# Varying a minibinder against an AIG2-like protein

The target was a gamma-glutamylcyclotransferase AIG2-like domain-containing protein from Chitinophagaceae.

Target sequence: MTNLMQPDIYRLFVYGSLRSGFHNSVYNYISRYFVFDGMGTVQGKLFDMGEYPAAIPCTEEYFIIGELYHIAQVEEFGWVMEQLDDYEGLLVEPGGIPLYRRELVNVLFKNTAVTSWMYWYNRPVTNEPRIESGDYVAYKMRIGK

The starting 85-residue minibinder: VPSGRTPEARARARRIIRQLRRLRAQGGPAAEAAIRAIAAEVAEDPLLSPEMRRGLARFAEELLRGPADDAFMNLLFHYDELRRQ

The two are predicted to dock like this:
Amino acid sequence: MTNLMQPDIYRLFVYGSLRSGFHNSVYNYISRYFVFDGMGTVQGKLFDMGEYPAAIPCTEEYFIIGELYHIAQVEEFGWVMEQLDDYEGLLVEPGGIPLYRRELVNVLFKNTAVTSWMYWYNRPVTNEPRIESGDYVAYKMRIGK
Amino acid sequence: VPSGRTPEARARARRIIRQLRRLRAQGGPAAEAAIRAIAAEVAEDPLLSPEMRRGLARFAEELLRGPADDAFMNLLFHYDELRRQ
């Protein structure tokens, strides 16, 4: 009897601070451990929270533009993701609400659906502006501020 | 690397990191003074290993002088190196 196993998921989709368009030390950390695969999209809404983006899942036809990566050495994935979880504020004091949460999503990549990890915003969005293009890097460059 | 790797020490370091990041986001002279005070306390914290003390004190100093993301990534690289050794 053949046992069908789901493939292990060692991919990361990034759309905000972790994305290469900022030319910052965050990309240096990502590129130390991850290999860039290409651009992709995820169904969701993107908001400008001032100092960081908020990606929210949705059923409407809104899309977030981002970068797909895979880990270069699979044995390092657990450790590296713990470090990124700390950076993204997933660990909080008891009773607190994490800033982001990490979930598996389907990424549209080269006309196929590819499963990847992604950080969703985990707090409310109320009156913040939506980034209609879904492209946080292009948005921040356009506003220049 | 000894002692700084216990669950208690890691939890303490994470609380300090979150506090420093919050103060850096607030900004201003009072927040900067608080960051300096925490850096001084960390340098002498007996529950943290010497390597963790140096990393956190450097993190606090870098938060005062430059971009917060640069400071945080330098701290992550520091901890990655400690884990590998």

The binder sat on its first and fourth helices. Arginines on helix 1 reached the target's Asp86, Tyr87 and the loop from Leu91 to Glu93, while helix 4 lay across target helices bearing Tyr29, Tyr33, Trp79 and Tyr87.

All structures and binding effects here came from calculation rather than experiment. Each step changed the baseline, meaning the best binder so far.

## Step 1: Arg5Leu

Arg5, in a binder loop, had no lasting contact with the target. With leucine, predicted binding was stronger, and the change was kept. Leu5 grazed the target's Trp79, suggesting that a nonpolar side chain suited the edge of that ring.

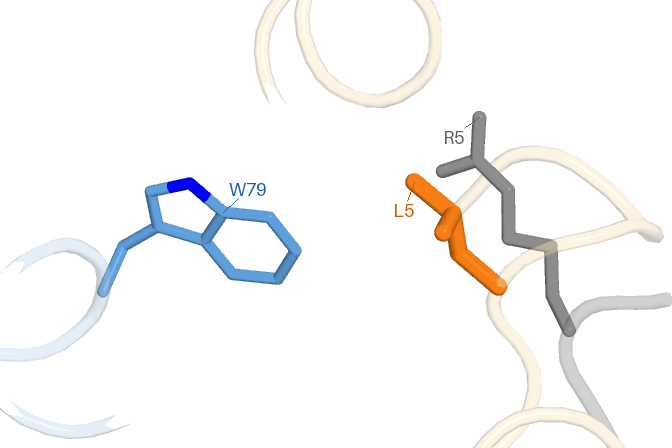
Arg5Leu beside Trp79, with the old side chain in gray, the new in orange and the target in blue. These views use one predicted model apiece and draw its polar contacts as dashes; the description keeps to bonds found in a majority of the models.

## Step 2: Leu5Ala, Phe72Arg and Phe77Leu

Leu5 brushed the target's Trp79. On helix 4, Phe72 lay against target Asp86 and Tyr87, and Phe77 against target Tyr29 and Arg32. Predicted binding became far weaker, so the baseline stood. No reliable pose emerged. Losing aromatic packing was a plausible cause, though no change was tested alone.

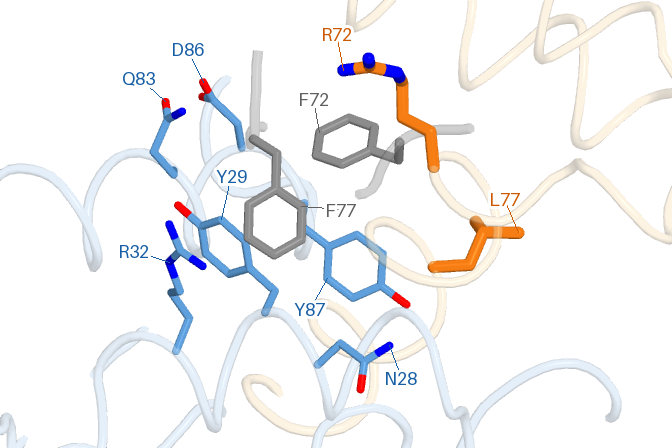
Phe72Arg and Phe77Leu overlaid on the earlier pose, near target Tyr29, Arg32, Asp86 and Tyr87.

## Step 3: Arg10Val

On helix 1, Arg10 rested against the target's Trp79 and formed a salt bridge with its Glu82. Valine weakened predicted binding and was dropped. It held neither contact, probably for lack of reach, and binder Arg15 lost its packing against target Glu93.

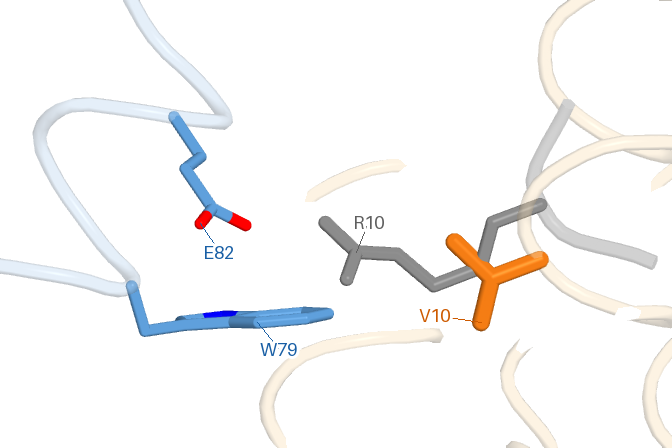
Arg10Val with the target's Trp79 and Glu82.

## Step 4: Arg14Asn, Asp70Lys and Tyr79Thr

Arg14, on helix 1, paired with the target's Glu82 and Asp86 and touched its Leu91. On helix 4, Asp70 hydrogen-bonded to target Ser25, and Tyr79 skimmed target Trp79 and Gln83. The variant was predicted to bind far more weakly and was discarded. It could not be placed with confidence. Removing Arg14's salt bridges may have mattered, but the effects could not be separated.

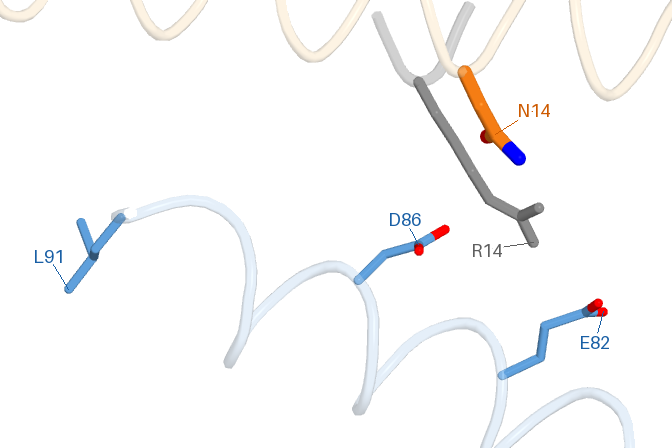
Arg14Asn with the target's Glu82, Asp86 and Leu91.

## Step 5: Arg10Leu

Binder Arg10, still contacting target Trp79 and Glu82, now became leucine. Stronger predicted binding made this the baseline. Leu10 stayed against Trp79, and binder Arg14 gained a hydrogen bond to target Gln83. Given the shorter valine's result, reaching the ring seemed to matter more than keeping the salt bridge.

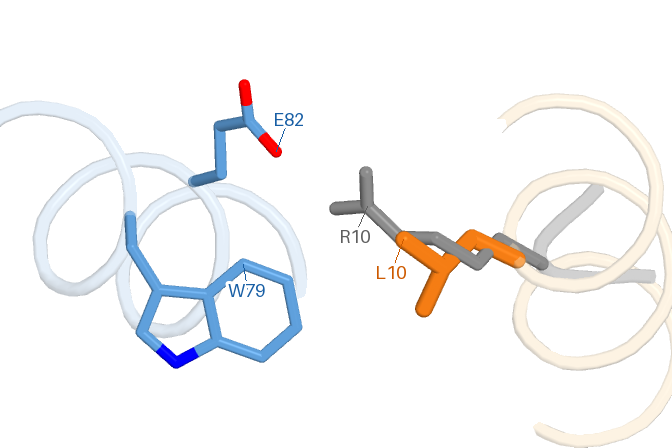
Arg10Leu with the target's Trp79 and Glu82.

## Step 6: Arg14Asp, Arg15Tyr and Phe72Ile

Arg14 engaged the target's Glu82, Gln83, Asp86 and Leu91, and neighboring Arg15 just reached target Glu93. Phe72 leaned on target Asp86 and Tyr87. Together the changes left predicted binding much weaker, and none was kept. The pose was uncertain. An aspartate facing acidic residues would probably be repelled, although the other changes may have contributed.

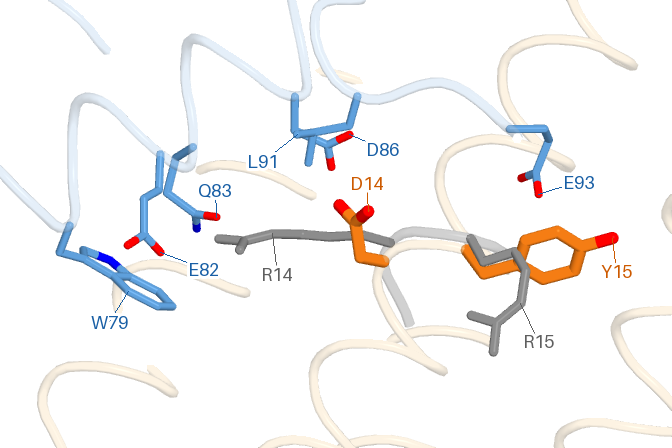
Arg14Asp and Arg15Tyr overlaid on the earlier pose, near target Glu82, Asp86, Leu91 and Glu93.

## Step 7: Leu76Phe

Leu76, midway along helix 4, nestled against the target's Tyr29 and Gln83. Predicted binding was far weaker with phenylalanine, so leucine stayed. The ring kept both partners and added target Tyr87, but binder Phe72 lost touch with target Asp86, and binder Asp80 lost its hydrogen bond to Gln83. The extra bulk apparently disturbed its neighbors.

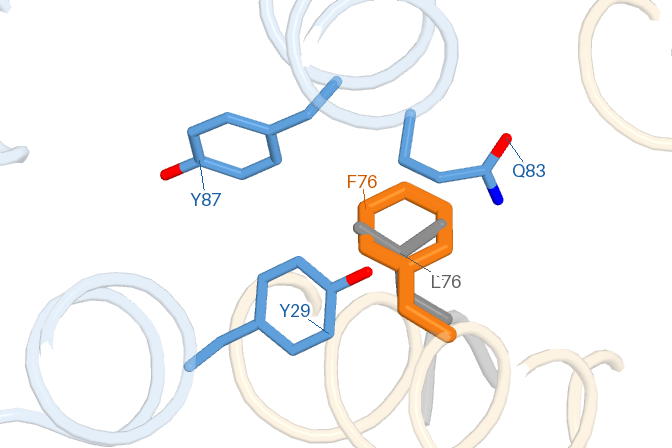
Leu76Phe among the target's Tyr29, Gln83 and Tyr87.

## Step 8: Val1Met, Ile17Gly and Leu76Ile

The binder's terminal Val1 had no regular partner, Ile17 on helix 1 lightly touched target Asp86, and Leu76 met target Tyr29 and Gln83. Predicted binding strengthened, and all three changes entered the baseline.

Met1 and Gly17 made no persistent contacts, while Ile76 kept the packing and added a backbone hydrogen bond to Gln83. Binder Arg18 gained a salt bridge to Asp86, though binder Asp69 lost its hydrogen bond to target Tyr87. The helices may have settled more favorably, but no single change could be credited.

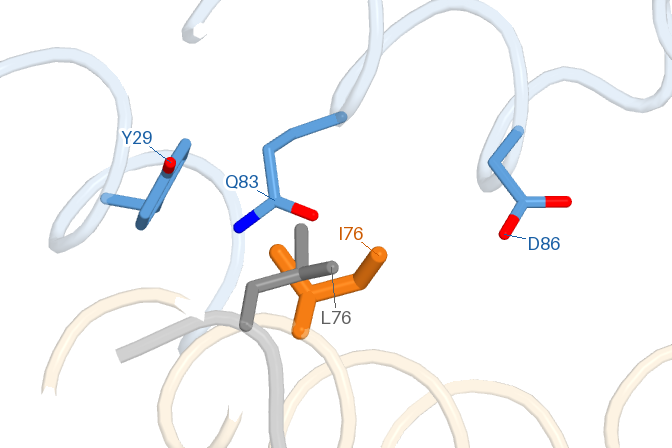
Leu76Ile with the target's Tyr29, Gln83 and Asp86.

## Step 9: Asp80Asn

Asp80, on helix 4, hydrogen-bonded to the target's Tyr29, Tyr33 and Trp79 and formed a salt bridge with its Arg32. The similarly sized asparagine gave far weaker predicted binding and was rejected. It touched Tyr33 and Trp79 but made none of those bonds. This cluster of hydrogen-bond donors seemed to need a charged acceptor.

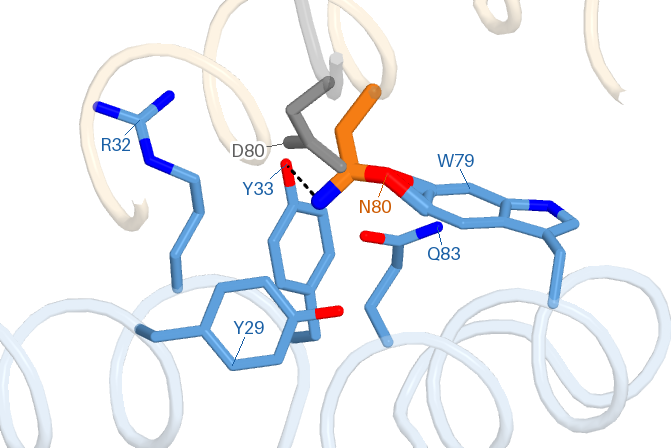
Asp80Asn among the target's Tyr29, Arg32, Tyr33 and Trp79.

## Step 10: Arg22His

Arg22, on helix 1, formed a salt bridge with Glu93 in the target's loop. Predicted binding was about the same with histidine, and the baseline stood. His22 had no steady partner, but contacts from binder Arg15 to Glu93 and binder Asp70 to target Ser25 may have compensated.

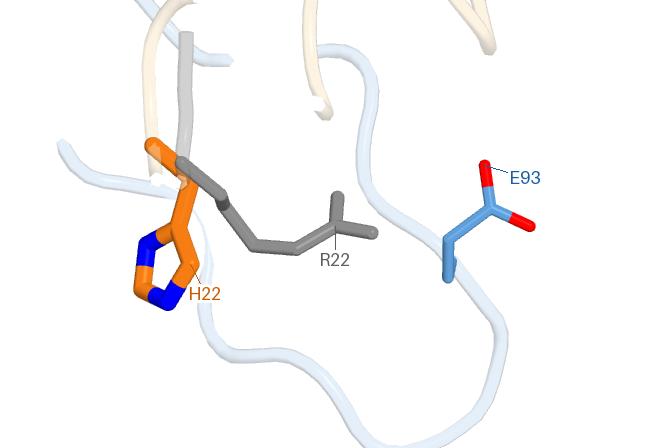
Arg22His near the target's Glu93.

## Step 11: Asp80Lys

This change reversed the charge of binder Asp80, which was bonded to target Tyr29, Arg32, Tyr33 and Trp79. Predicted binding weakened sharply, so aspartate remained. No dependable pose was found. Lysine cannot accept those hydrogen bonds, and Arg32 would likely repel it.

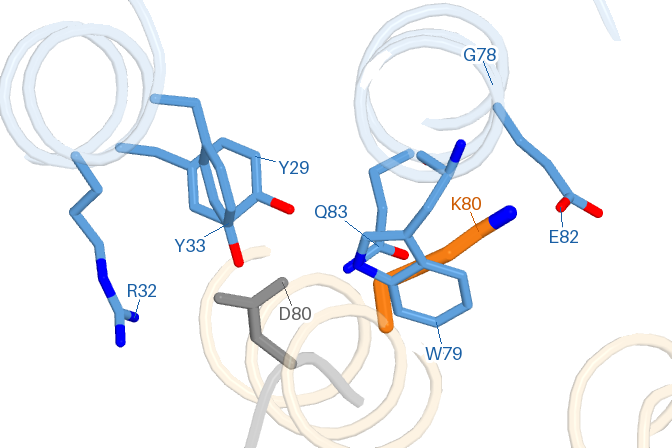
Asp80Lys overlaid on the earlier pose, near target Tyr29, Arg32, Tyr33 and Trp79.

## Step 12: Arg83Ile

Near the end of helix 4, Arg83 paired with the target's Glu76 and lay along its Trp79. Isoleucine made predicted binding much weaker and was set aside. It still met Trp79, but the salt bridge vanished, as did binder Tyr79's packing against that ring. Arginine probably suited the site by supplying both charge and a long packing surface.

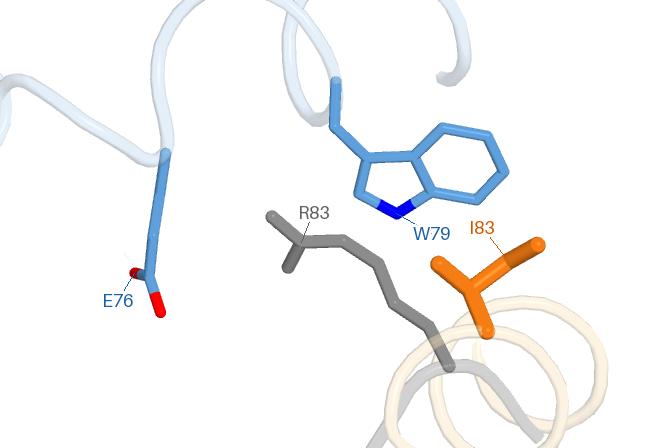
Arg83Ile with the target's Glu76 and Trp79.

## Step 13: Ile76Gly

Binder Ile76 sat against the target's Tyr29 and Gln83. Without its side chain, predicted binding was far weaker, and the baseline was retained. Gly76 hardly reached either residue, the binder shifted, and its Leu10 and Tyr79 came off target Trp79. Binder Asp80 also lost its salt bridge. Alongside the phenylalanine result, this pointed to a space fitted to a medium-sized side chain.

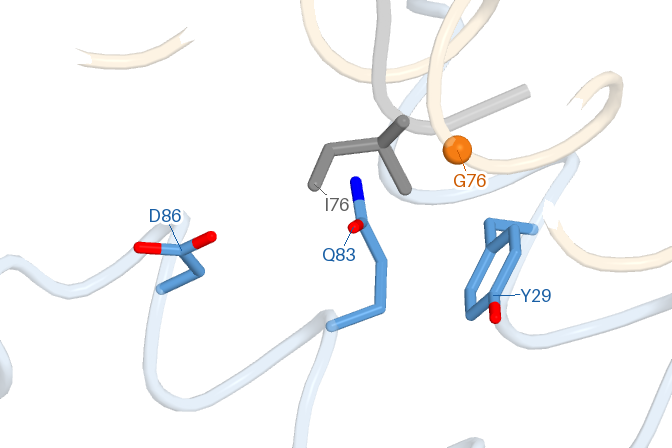
Ile76Gly with the target's Tyr29, Gln83 and Asp86.

## Step 14: Asp69Pro

Asp69, at the start of helix 4, made only glancing contact with target Tyr87. Proline left predicted binding essentially unchanged and was not adopted. It had no stable contact, while binder Asp70 gained a hydrogen bond to target Ser25 and binder Arg22 lost its salt bridge. Proline often fits a helix's first turn, which may explain the tolerance.

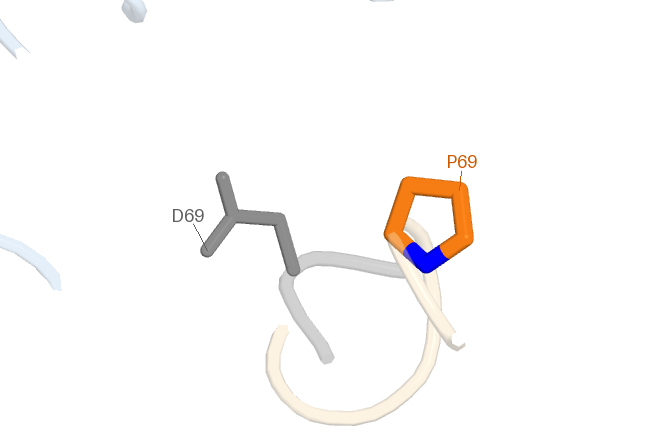
Asp69Pro with the old binder overlaid on the new pose and no target residue close enough to draw.

## Step 15: Asp80Leu

A nonpolar side chain replaced binder Asp80 amid its target partners Tyr29, Arg32, Tyr33 and Trp79. The result was far weaker predicted binding, and the change was dropped. Leucine pressed against target Tyr33, Trp79, Val80 and Gln83, but that packing apparently could not replace the polar network.

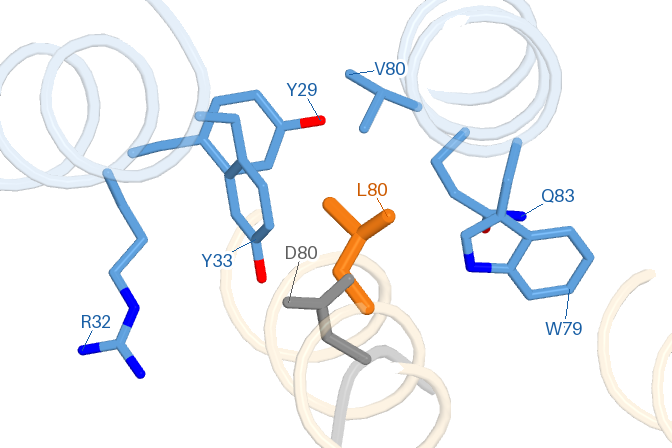
Asp80Leu among the target's Tyr29, Arg32, Tyr33, Trp79, Val80 and Gln83.

## Step 16: Asp69Tyr

Binder Asp69, still grazing target Tyr87, became tyrosine. Predicted binding was weaker, leaving the baseline in place. Tyr69 reached target His23, while binder Arg14 lost its packing against target Glu82. The contacts did not clearly explain the result.

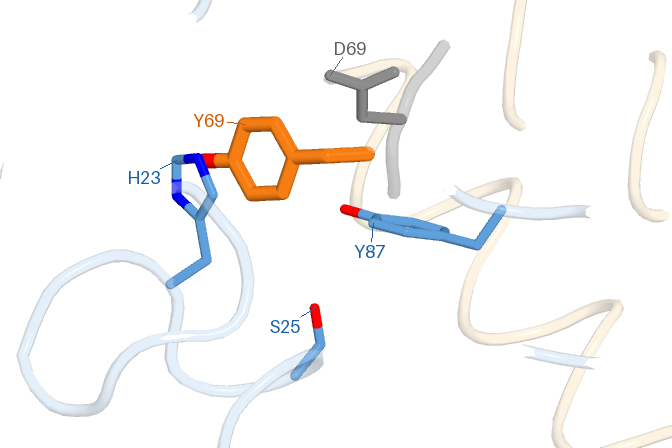
Asp69Tyr with the target's His23, Ser25 and Tyr87.

## The resulting design

The best design came from step 8 and carried Val1Met, Arg5Leu, Arg10Leu, Ile17Gly and Leu76Ile. Its predicted binding was far stronger than the starting design's, with a confidently modelled interface.

Final sequence: MPSGLTPEALARARRIGRQLRRLRAQGGPAAEAAIRAIAAEVAEDPLLSPEMRRGLARFAEELLRGPADDAFMNLIFHYDELRRQ

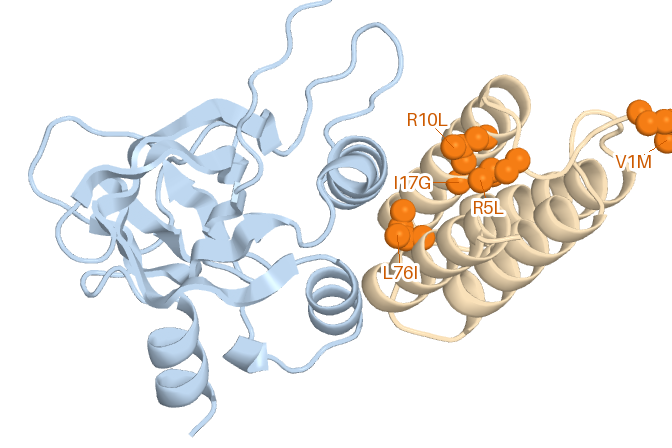
The final complex, with the target pale blue, the binder pale orange and side chains that differ from the start as orange spheres.

## What this target wants

On binder helix 4, the predictions favored aspartate at 80 for the target's cluster of donors, a medium aliphatic side chain at 76, and arginine at 83 to reach target Glu76. Binder Phe72, Met73 and Phe77 covered the surface around target Tyr29 and Tyr87, though none was tested alone.

Elsewhere on the binder, they favored leucines at 5 and 10 against target Trp79. Binder Arg14 and Arg18 matched the acidic patch around target Asp86, a role inferred mainly from contacts. Binder position 22 tolerated histidine, and 69 tolerated proline.

The changes to avoid, by these predictions, were removing the charge at 80 or 83, glycine or phenylalanine at 76, valine at 10, and tyrosine at 69.